# Shaping a minibinder for a Lentisphaera serine phosphatase

An arginine, long and positively charged, sits beside a histidine in a loop of the target, a Lentisphaera serine phosphatase annotated as an indirect negative regulator of sigma B-dependent gene expression. Strands and helices make up much of the surrounding site.

Target sequence: MNVAIKVQALLGERHCGDMGLYREFNNGSLLAILVDVTGHGDEAGRLAKKIESRLVFQEDQEVESYLDVVNEICRGEIGCAAGVVKISTDNRFTYAGVGNVLCHIYRNNESKSLVSKDGMLGVRKGSYFKQEYQLEPKNLVLMHTDGLSDFSKKELFFLEHENINSIVHRLVRDCGKMTDDMGCLGIKI

Starting minibinder, 65 residues: QELTLAEAFQQAGIPDPVSPQNGNVILFDEDDNESKATAKIVEKDGKSYLKIEQDGEIKYFLVEA

Structure prediction before any mutation:
């Protein structure tokens, strides 16, 4: 699996409140998270760094466990949205998310949007909505923050044969709103 | 003053890196041409540095921990 992450602070800010992180385990399975901290600037960037420094990825943990960890880290803070993806060695995809981090599966010129729970981490109570799908080689998983416009099938059609680094680079360049922090995380199966 | 990673990459002439962590960083120039550099966080005397190696040149930038 090939992974790329691009985050970019709002113009004029030194620190970014959007954060992506992944780990590929020795068995070949993958875990990835994209976080969108509320607001922008130094306060949002500080919380994004706090989350990044405290997350520990383990191959036997469910996607919901990482949302619980982020929820605890954000307690008493300004809050965040997040999406968590796990992909097993047989390409079984699992997703859970809270708030306005978006996740799409693109395959065979079709796009599927995943559902996240409403609200924000830091004050979250209750369960998450977990979705599972079987993926195949060359399927594309894209997560992005609300700093990017939604991707059209036409944009993805022109990009689908590119490497994941080029895809993520061009999506941030072409779909970035420039009114907030921007974050995109891509996985090519 | 200590730089963010983004500021350090910008000073290195890499204003638009993708996956700017742990080893290979993918670079895009103004014409979207792809190339590679190696980037690594190194610690010395309680300070953090971004070490960038590209085209046989090595540069160090003092960065936030």
């Amino acid at each position: 699996m090939n992974v790329a992450i691009k985050v970019q602070a709002l113009l004029g800010e030194r620190h970014c409140g959007d954060m992506g992180l992944y780990r590929e385990f020795n068995n070949g399975s993958l875990l990835a998270i994209l976080v969108d901290v509320t607001g922008h600037g130094d306060e949002a960037g500080r919380l994004a760094k706090k989350i990044e420094s405290r997350l520990v990825f383990q191959e036997d943990q469910e996607v919901e466990s990482y949302l619980d960890v982020v929820n605890e880290i954000c307690r008493g803070e300004i809050g965040c949205a997040a999406g968590v993806v796990k992909i097993s060695t047989d390409n079984r995809f699992t997703y859970a998310g809270v708030g306005n981090v978006l996740c799409h599966i693109y395959r065979n010129n079709e796009s599927k949007s995943l559902v996240s729970k409403d609200g924000m981490l830091g004050v979250r109570k209750g369960s998450y909505f977990k979705q599972e799908y079987q993926l195949e080689p060359k399927n594309l998983v894209l997560m992005h923050t609300d700093g990017l416009s939604d991707f059209s099938k036409k944009e993805l059609f022109f990009l689908e044969h590119e490497n994941i680094n080029s895809i993520v680079h061009r999506l941030v360049r072409d779909c970035g709103k420039m009114t907030d922090d921007m974050g995109c995380l891509g996985i090519k199966i | 003053q200590e730089l963010t990673l983004a500021e350090a990459f910008q000073q290195a002439g890499i204003p638009d890196p993708v996956s700017p962590q742990n080893g290979n960083v993918i670079l895009f120039d103004e014409d979207d041409n792809e190339s590679k550099a190696t980037a690594k966080i190194v610690e010395k005397d309680g300070k953090s540095y971004l070490k960038i190696e590209q085209d046989g040149e090595i540069k160090y930038f003092l960065v936030e921990a």

All structures and binding effects here are inferred by computation, not observed in experiments. Each step makes one or more replacements in the running best, which at first is the starting design.

## 1. E64R

Q: Binder E64, in strand 5, forms salt bridges with target R14 and K49 and a hydrogen bond to H15. How does E64R change binding?

A: It erodes predicted binding, so E64 stays. The variant cannot be placed reliably, probably because a positive charge now faces two positive partners.

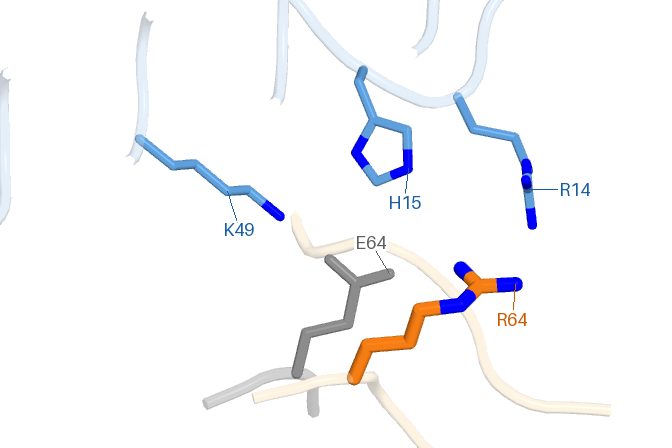
E64R, with the old side chain in gray, the new one in orange, and target R14, H15 and K49 in blue. Each close-up shows one of several predicted models, with close polar atoms joined by dashes; only those that persist from model to model count as bonds in the text.

## 2. F28K

Q: Binder F28, in strand 2, rests against target helix residues N165, S166 and H169. Is F28K predicted to be an improvement?

A: No, it is a predicted setback, and F28 stays. No dependable pose emerges. A flexible, charged lysine likely cannot cover this surface as a flat ring does.

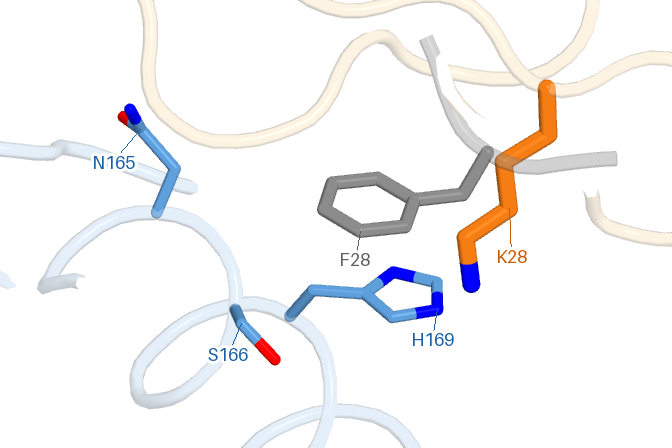
F28K laid onto the earlier pose, with target N165, S166 and H169.

## 3. S19I

Q: Binder S19, in strand 1, hydrogen-bonds to the backbone of target I5 through both its backbone and its side chain. How does S19I rank against the running best?

A: Far above it in predicted binding, so S19I is carried forward. Only the backbone bond to I5 remains, and the pose shifts. Binder Q1 now meets target H15 and bonds to the backbones of D42 and R46, while binder E2 loses its bond to target R14 and binder T4 leaves target R14 and H15. Isoleucine branches at its beta carbon, which favors strands and may steady the pairing.

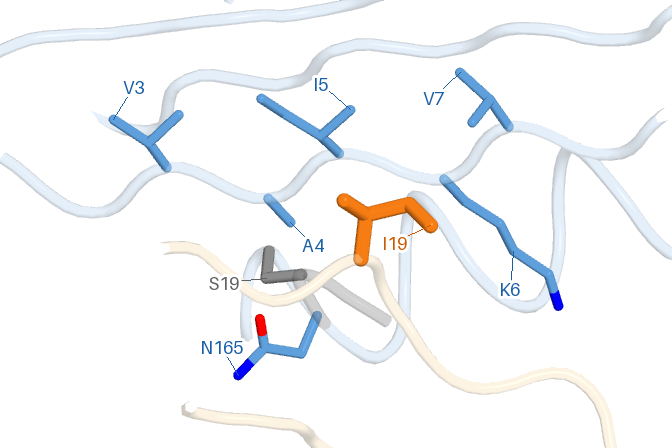
S19I with target V3 through V7 and N165.

## 4. Q10A and Q11L

Q: In binder helix 1, Q10 lies against target A9 and bonds to its backbone, while Q11 grazes target R14. What do Q10A and Q11L together do to binding?

A: They sharply erode predicted binding, and the pair is dropped. Binder A10 only brushes target Q8, though binder L11 settles against target R14. Binder V18 and Q21 lose their packing with target A4 and Y22, respectively. Losing the A9 bond may matter, but the two effects cannot be separated.

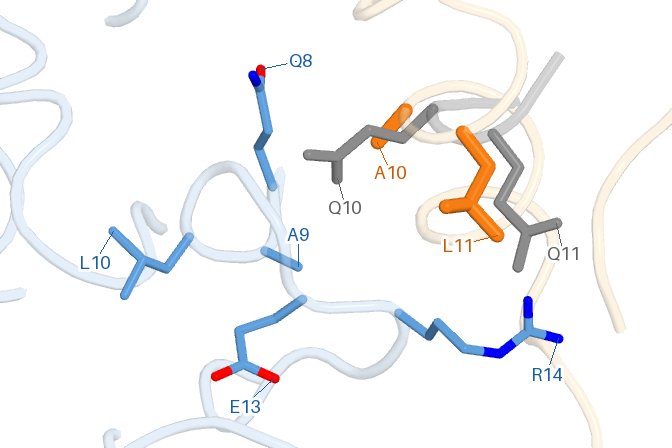
Q10A and Q11L with target Q8, A9 and R14.

## 5. I19L

Q: Binder I19 pairs backbone to backbone with target I5. Does I19L improve on the running best?

A: No, predicted binding is far worse, so I19 stays. The variant's placement is uncertain. Leucine is the same size but branches farther out, suggesting that shape counts here more than greasiness alone.

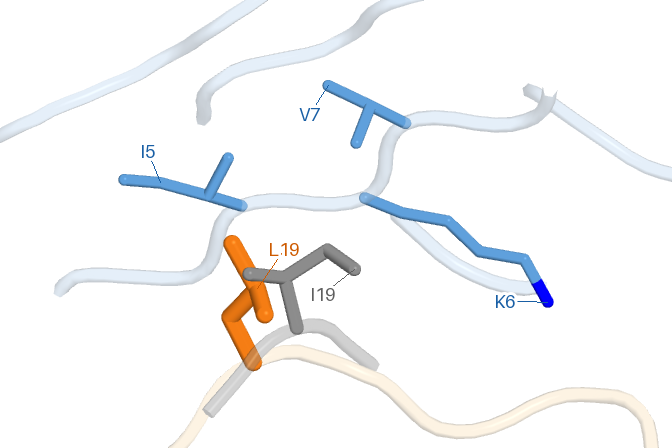
I19L with target I5, K6 and V7.

## 6. V18S and Q21S

Q: In binder strand 1, V18 contacts target A4 and N165, while Q21 leans on target Y22 and bonds to its backbone. Where does a variant with V18S and Q21S rank?

A: Far below the running best in predicted binding, and the pair is discarded. It has no convincing pose. Losing valine's packing and strand preference is a plausible cause, though neither replacement is tested alone.

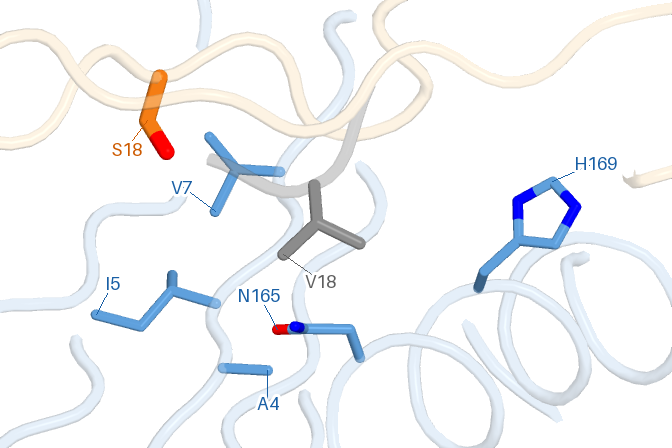
V18S laid onto the earlier pose, with target A4, N165 and H169.

## 7. E2R

Q: Binder E2, in the opening loop, only skims target H15 and K49. How does E2R affect binding?

A: It greatly weakens predicted binding, so E2 stays. No trustworthy arrangement appears. Such light contacts explain little, although arginine may be repelled by this positive region of the target.

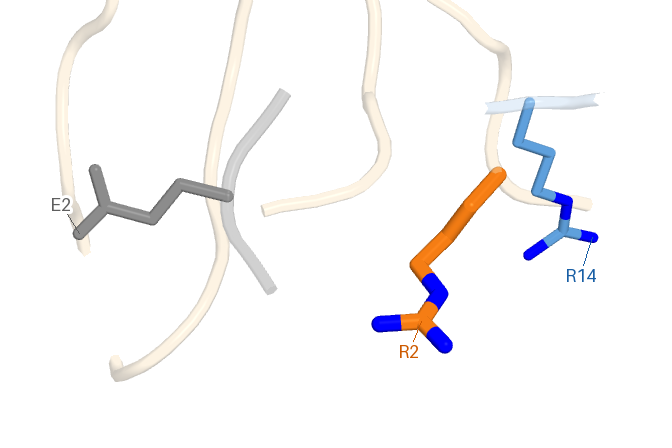
E2R laid onto the earlier pose, with target R14.

## 8. A6S

Q: Binder A6, in helix 1, lightly touches target V7. Is A6S expected to be an improvement?

A: No, it is a large predicted loss, and A6 stays. The complex cannot be modelled with confidence. Serine is more polar and suits helices less well, which may contribute, but the faint contact does not explain the size of the loss.

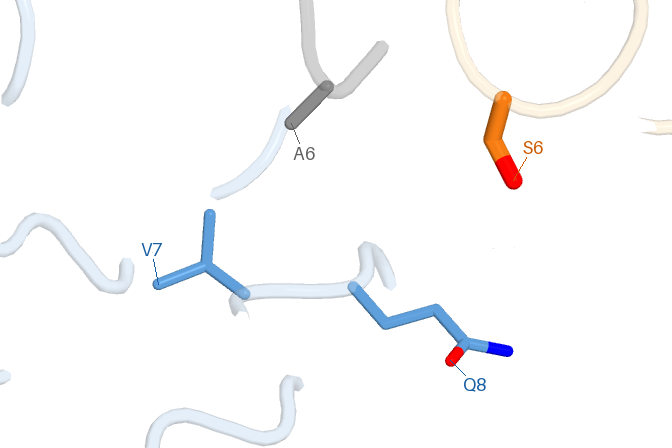
A6S laid onto the earlier pose, with target V7 and Q8.

## 9. Q21A

Q: Binder Q21 sits against target Y22 and hydrogen-bonds to its backbone. How should Q21A be ranked?

A: About level with the running best in predicted binding, so it is not adopted. Alanine loses the hydrogen bond but still contacts Y22, suggesting that the bond adds little.

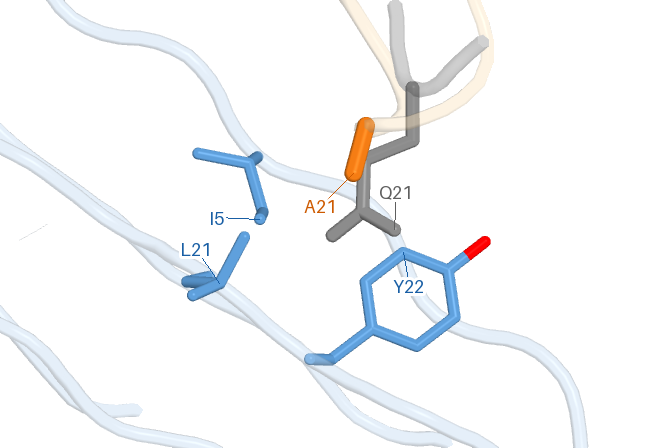
Q21A with target I5, L21 and Y22.

## 10. E2Q

Q: Binder E2 makes only glancing contact with target H15 and K49. How does the neutral replacement E2Q change binding?

A: It severely erodes predicted binding, and E2 again stays. The pose is unresolved. Glutamine keeps roughly the same shape, so this result and E2R together hint that the negative charge helps at a distance.

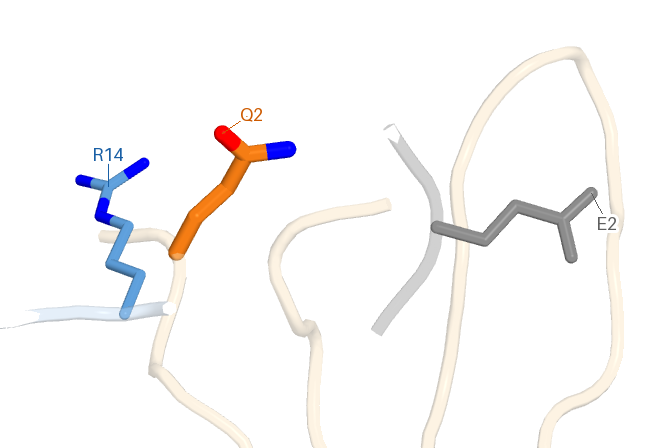
E2Q laid onto the earlier pose, with target R14.

## 11. P17G

Q: Binder P17, in strand 1, just reaches target K6. Is P17G an improvement?

A: No, predicted binding falls steeply, and the replacement is dropped. No reliable binding mode is found. Glycine has no side chain to offer and may leave the strand too flexible.

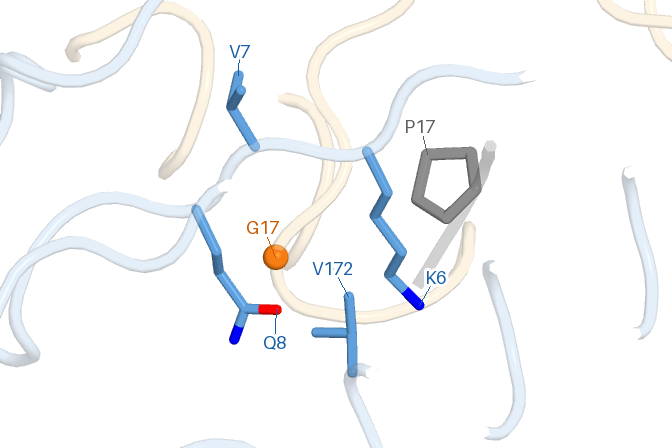
P17G laid onto the earlier pose, with target K6, V7, Q8 and V172.

## 12. I19Q and F28Q

Q: Binder I19 pairs with target I5, and binder F28 covers target N165, S166 and H169. Where do I19Q and F28Q together rank?

A: Far below the running best in predicted binding, so neither is kept. The binder's position is left in doubt. Both replacements trade a hydrophobic side chain for a flexible polar one, and either could be responsible.

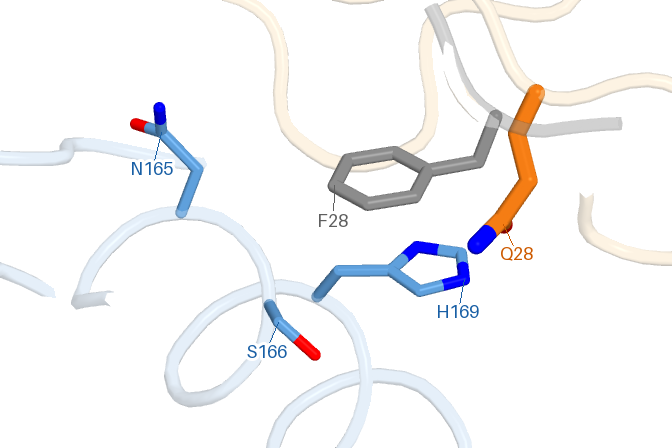
F28Q laid onto the earlier pose, with target N165, S166 and H169.

## 13. P17Y

Q: Binder P17 still has only slight contact with target K6. What does P17Y do to binding?

A: It boosts predicted binding and is carried forward. Y17 lies against target K6, bonds to it through its own backbone, and bonds to the backbone of target V7. The backbone of binder P15 takes over from D16 in bonding to target K6. Binder D16 meets target H169, and binder Q21 loses its packing with target Y22. Unlike proline, tyrosine offers both a backbone NH and a broad aromatic ring, which probably suit the target strand.

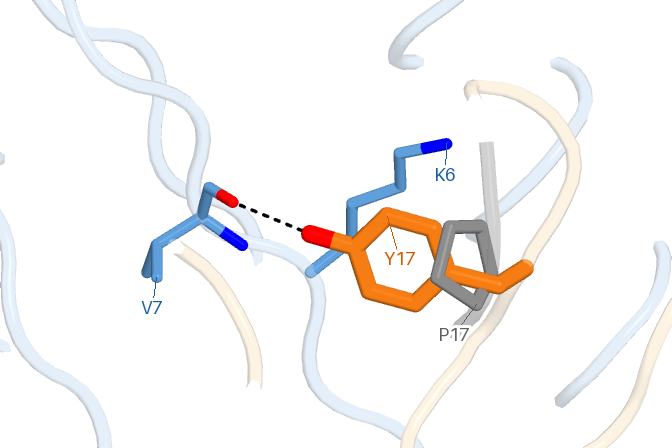
P17Y with target K6 and V7.

## 14. E7D

Q: Binder E7, in helix 1, nestles against target R14 and H15, bonds to H15 and the C16 backbone, and forms a salt bridge with K49. Does E7D improve on the running best?

A: No, it is a major predicted setback, so E7 stays. Aspartate keeps the loop contacts but loses the salt bridge. Binder Q1 loses bonds to target R46 and K49, and binder Q11 to target R14, while binder A6 and A65 gain contacts with target V7 and R14, respectively. The shorter acid apparently cannot reach both the loop and K49.

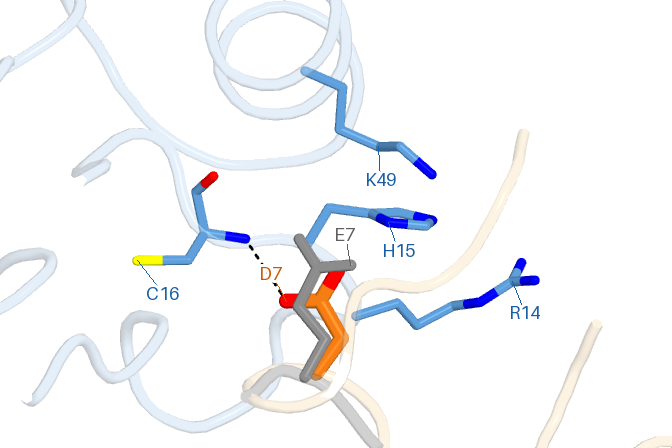
E7D with target R14, H15, C16 and K49.

## 15. P20I

Q: Binder P20, in strand 1, bonds through its backbone to target Y22. How does P20I rank?

A: Above the running best in predicted binding, so it is kept. I20 retains that bond and adds packing against target A4. Binder Q21 returns to target Y22, while binder Q11 and V63 lose bonds to target R14 and Q11's packing there fades. Isoleucine likely fills space and favors the strand.

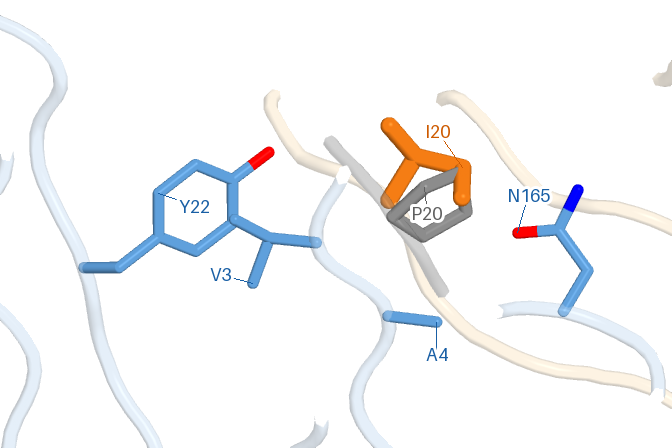
P20I with target V3, A4, Y22 and N165.

## 16. Q11L and Q21S

Q: Binder Q11 now only grazes target R14, and binder Q21 rests on target Y22. How do Q11L and Q21S together change binding?

A: They boost predicted binding, and both are kept. L11 presses against target R14, perhaps along its hydrocarbon stem, and S21 maintains contact with target Y22. Neither earns the credit alone. Both appear in earlier losing pairs, which casts suspicion on Q10A and V18S, although the surrounding design has since changed.

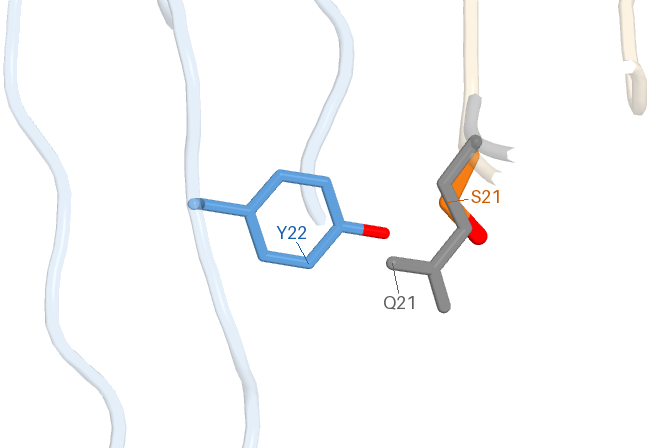
Q21S with target Y22.

## The final design

The overall best carries Q11L, P17Y, S19I, P20I and Q21S. It has a confidently modelled interface and is predicted to bind far better than the start.

Final sequence: QELTLAEAFQLAGIPDYVIISNGNVILFDEDDNESKATAKIVEKDGKSYLKIEQDGEIKYFLVEA

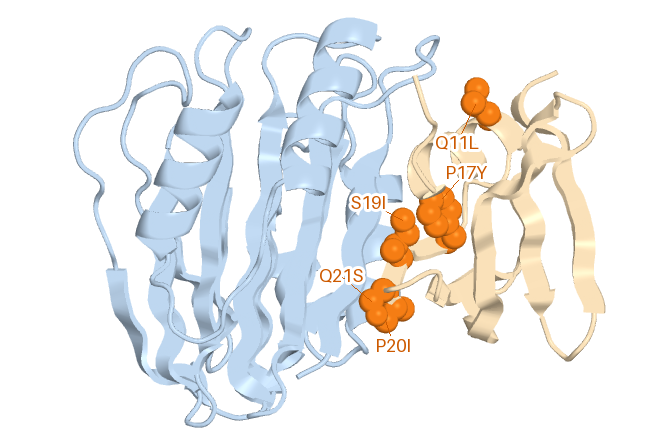
The final complex, with the target pale blue, the binder pale orange, and side chains that differ from the start as orange spheres.

## What this target wants

Along target A4, I5 and K6, the predictions favor a binder strand with tyrosine at 17 and beta-branched hydrophobic residues at 18 to 20. The evidence is strongest for isoleucine at 19, where even leucine fares poorly. A small side chain appears sufficient at binder position 21, beside target Y22.

Around target R14, H15 and K49, they favor glutamates at binder positions 2, 7 and 64, with room for leucine at 11. Binder A6 and, less certainly, Q10 are worth retaining. Against target N165, S166 and H169, they favor the aromatic ring of binder F28.

The predictions disfavor removing negative charge near the target's positive patch, shortening binder E7, putting glycine at binder position 17, and making the binder's hydrophobic contact residues polar.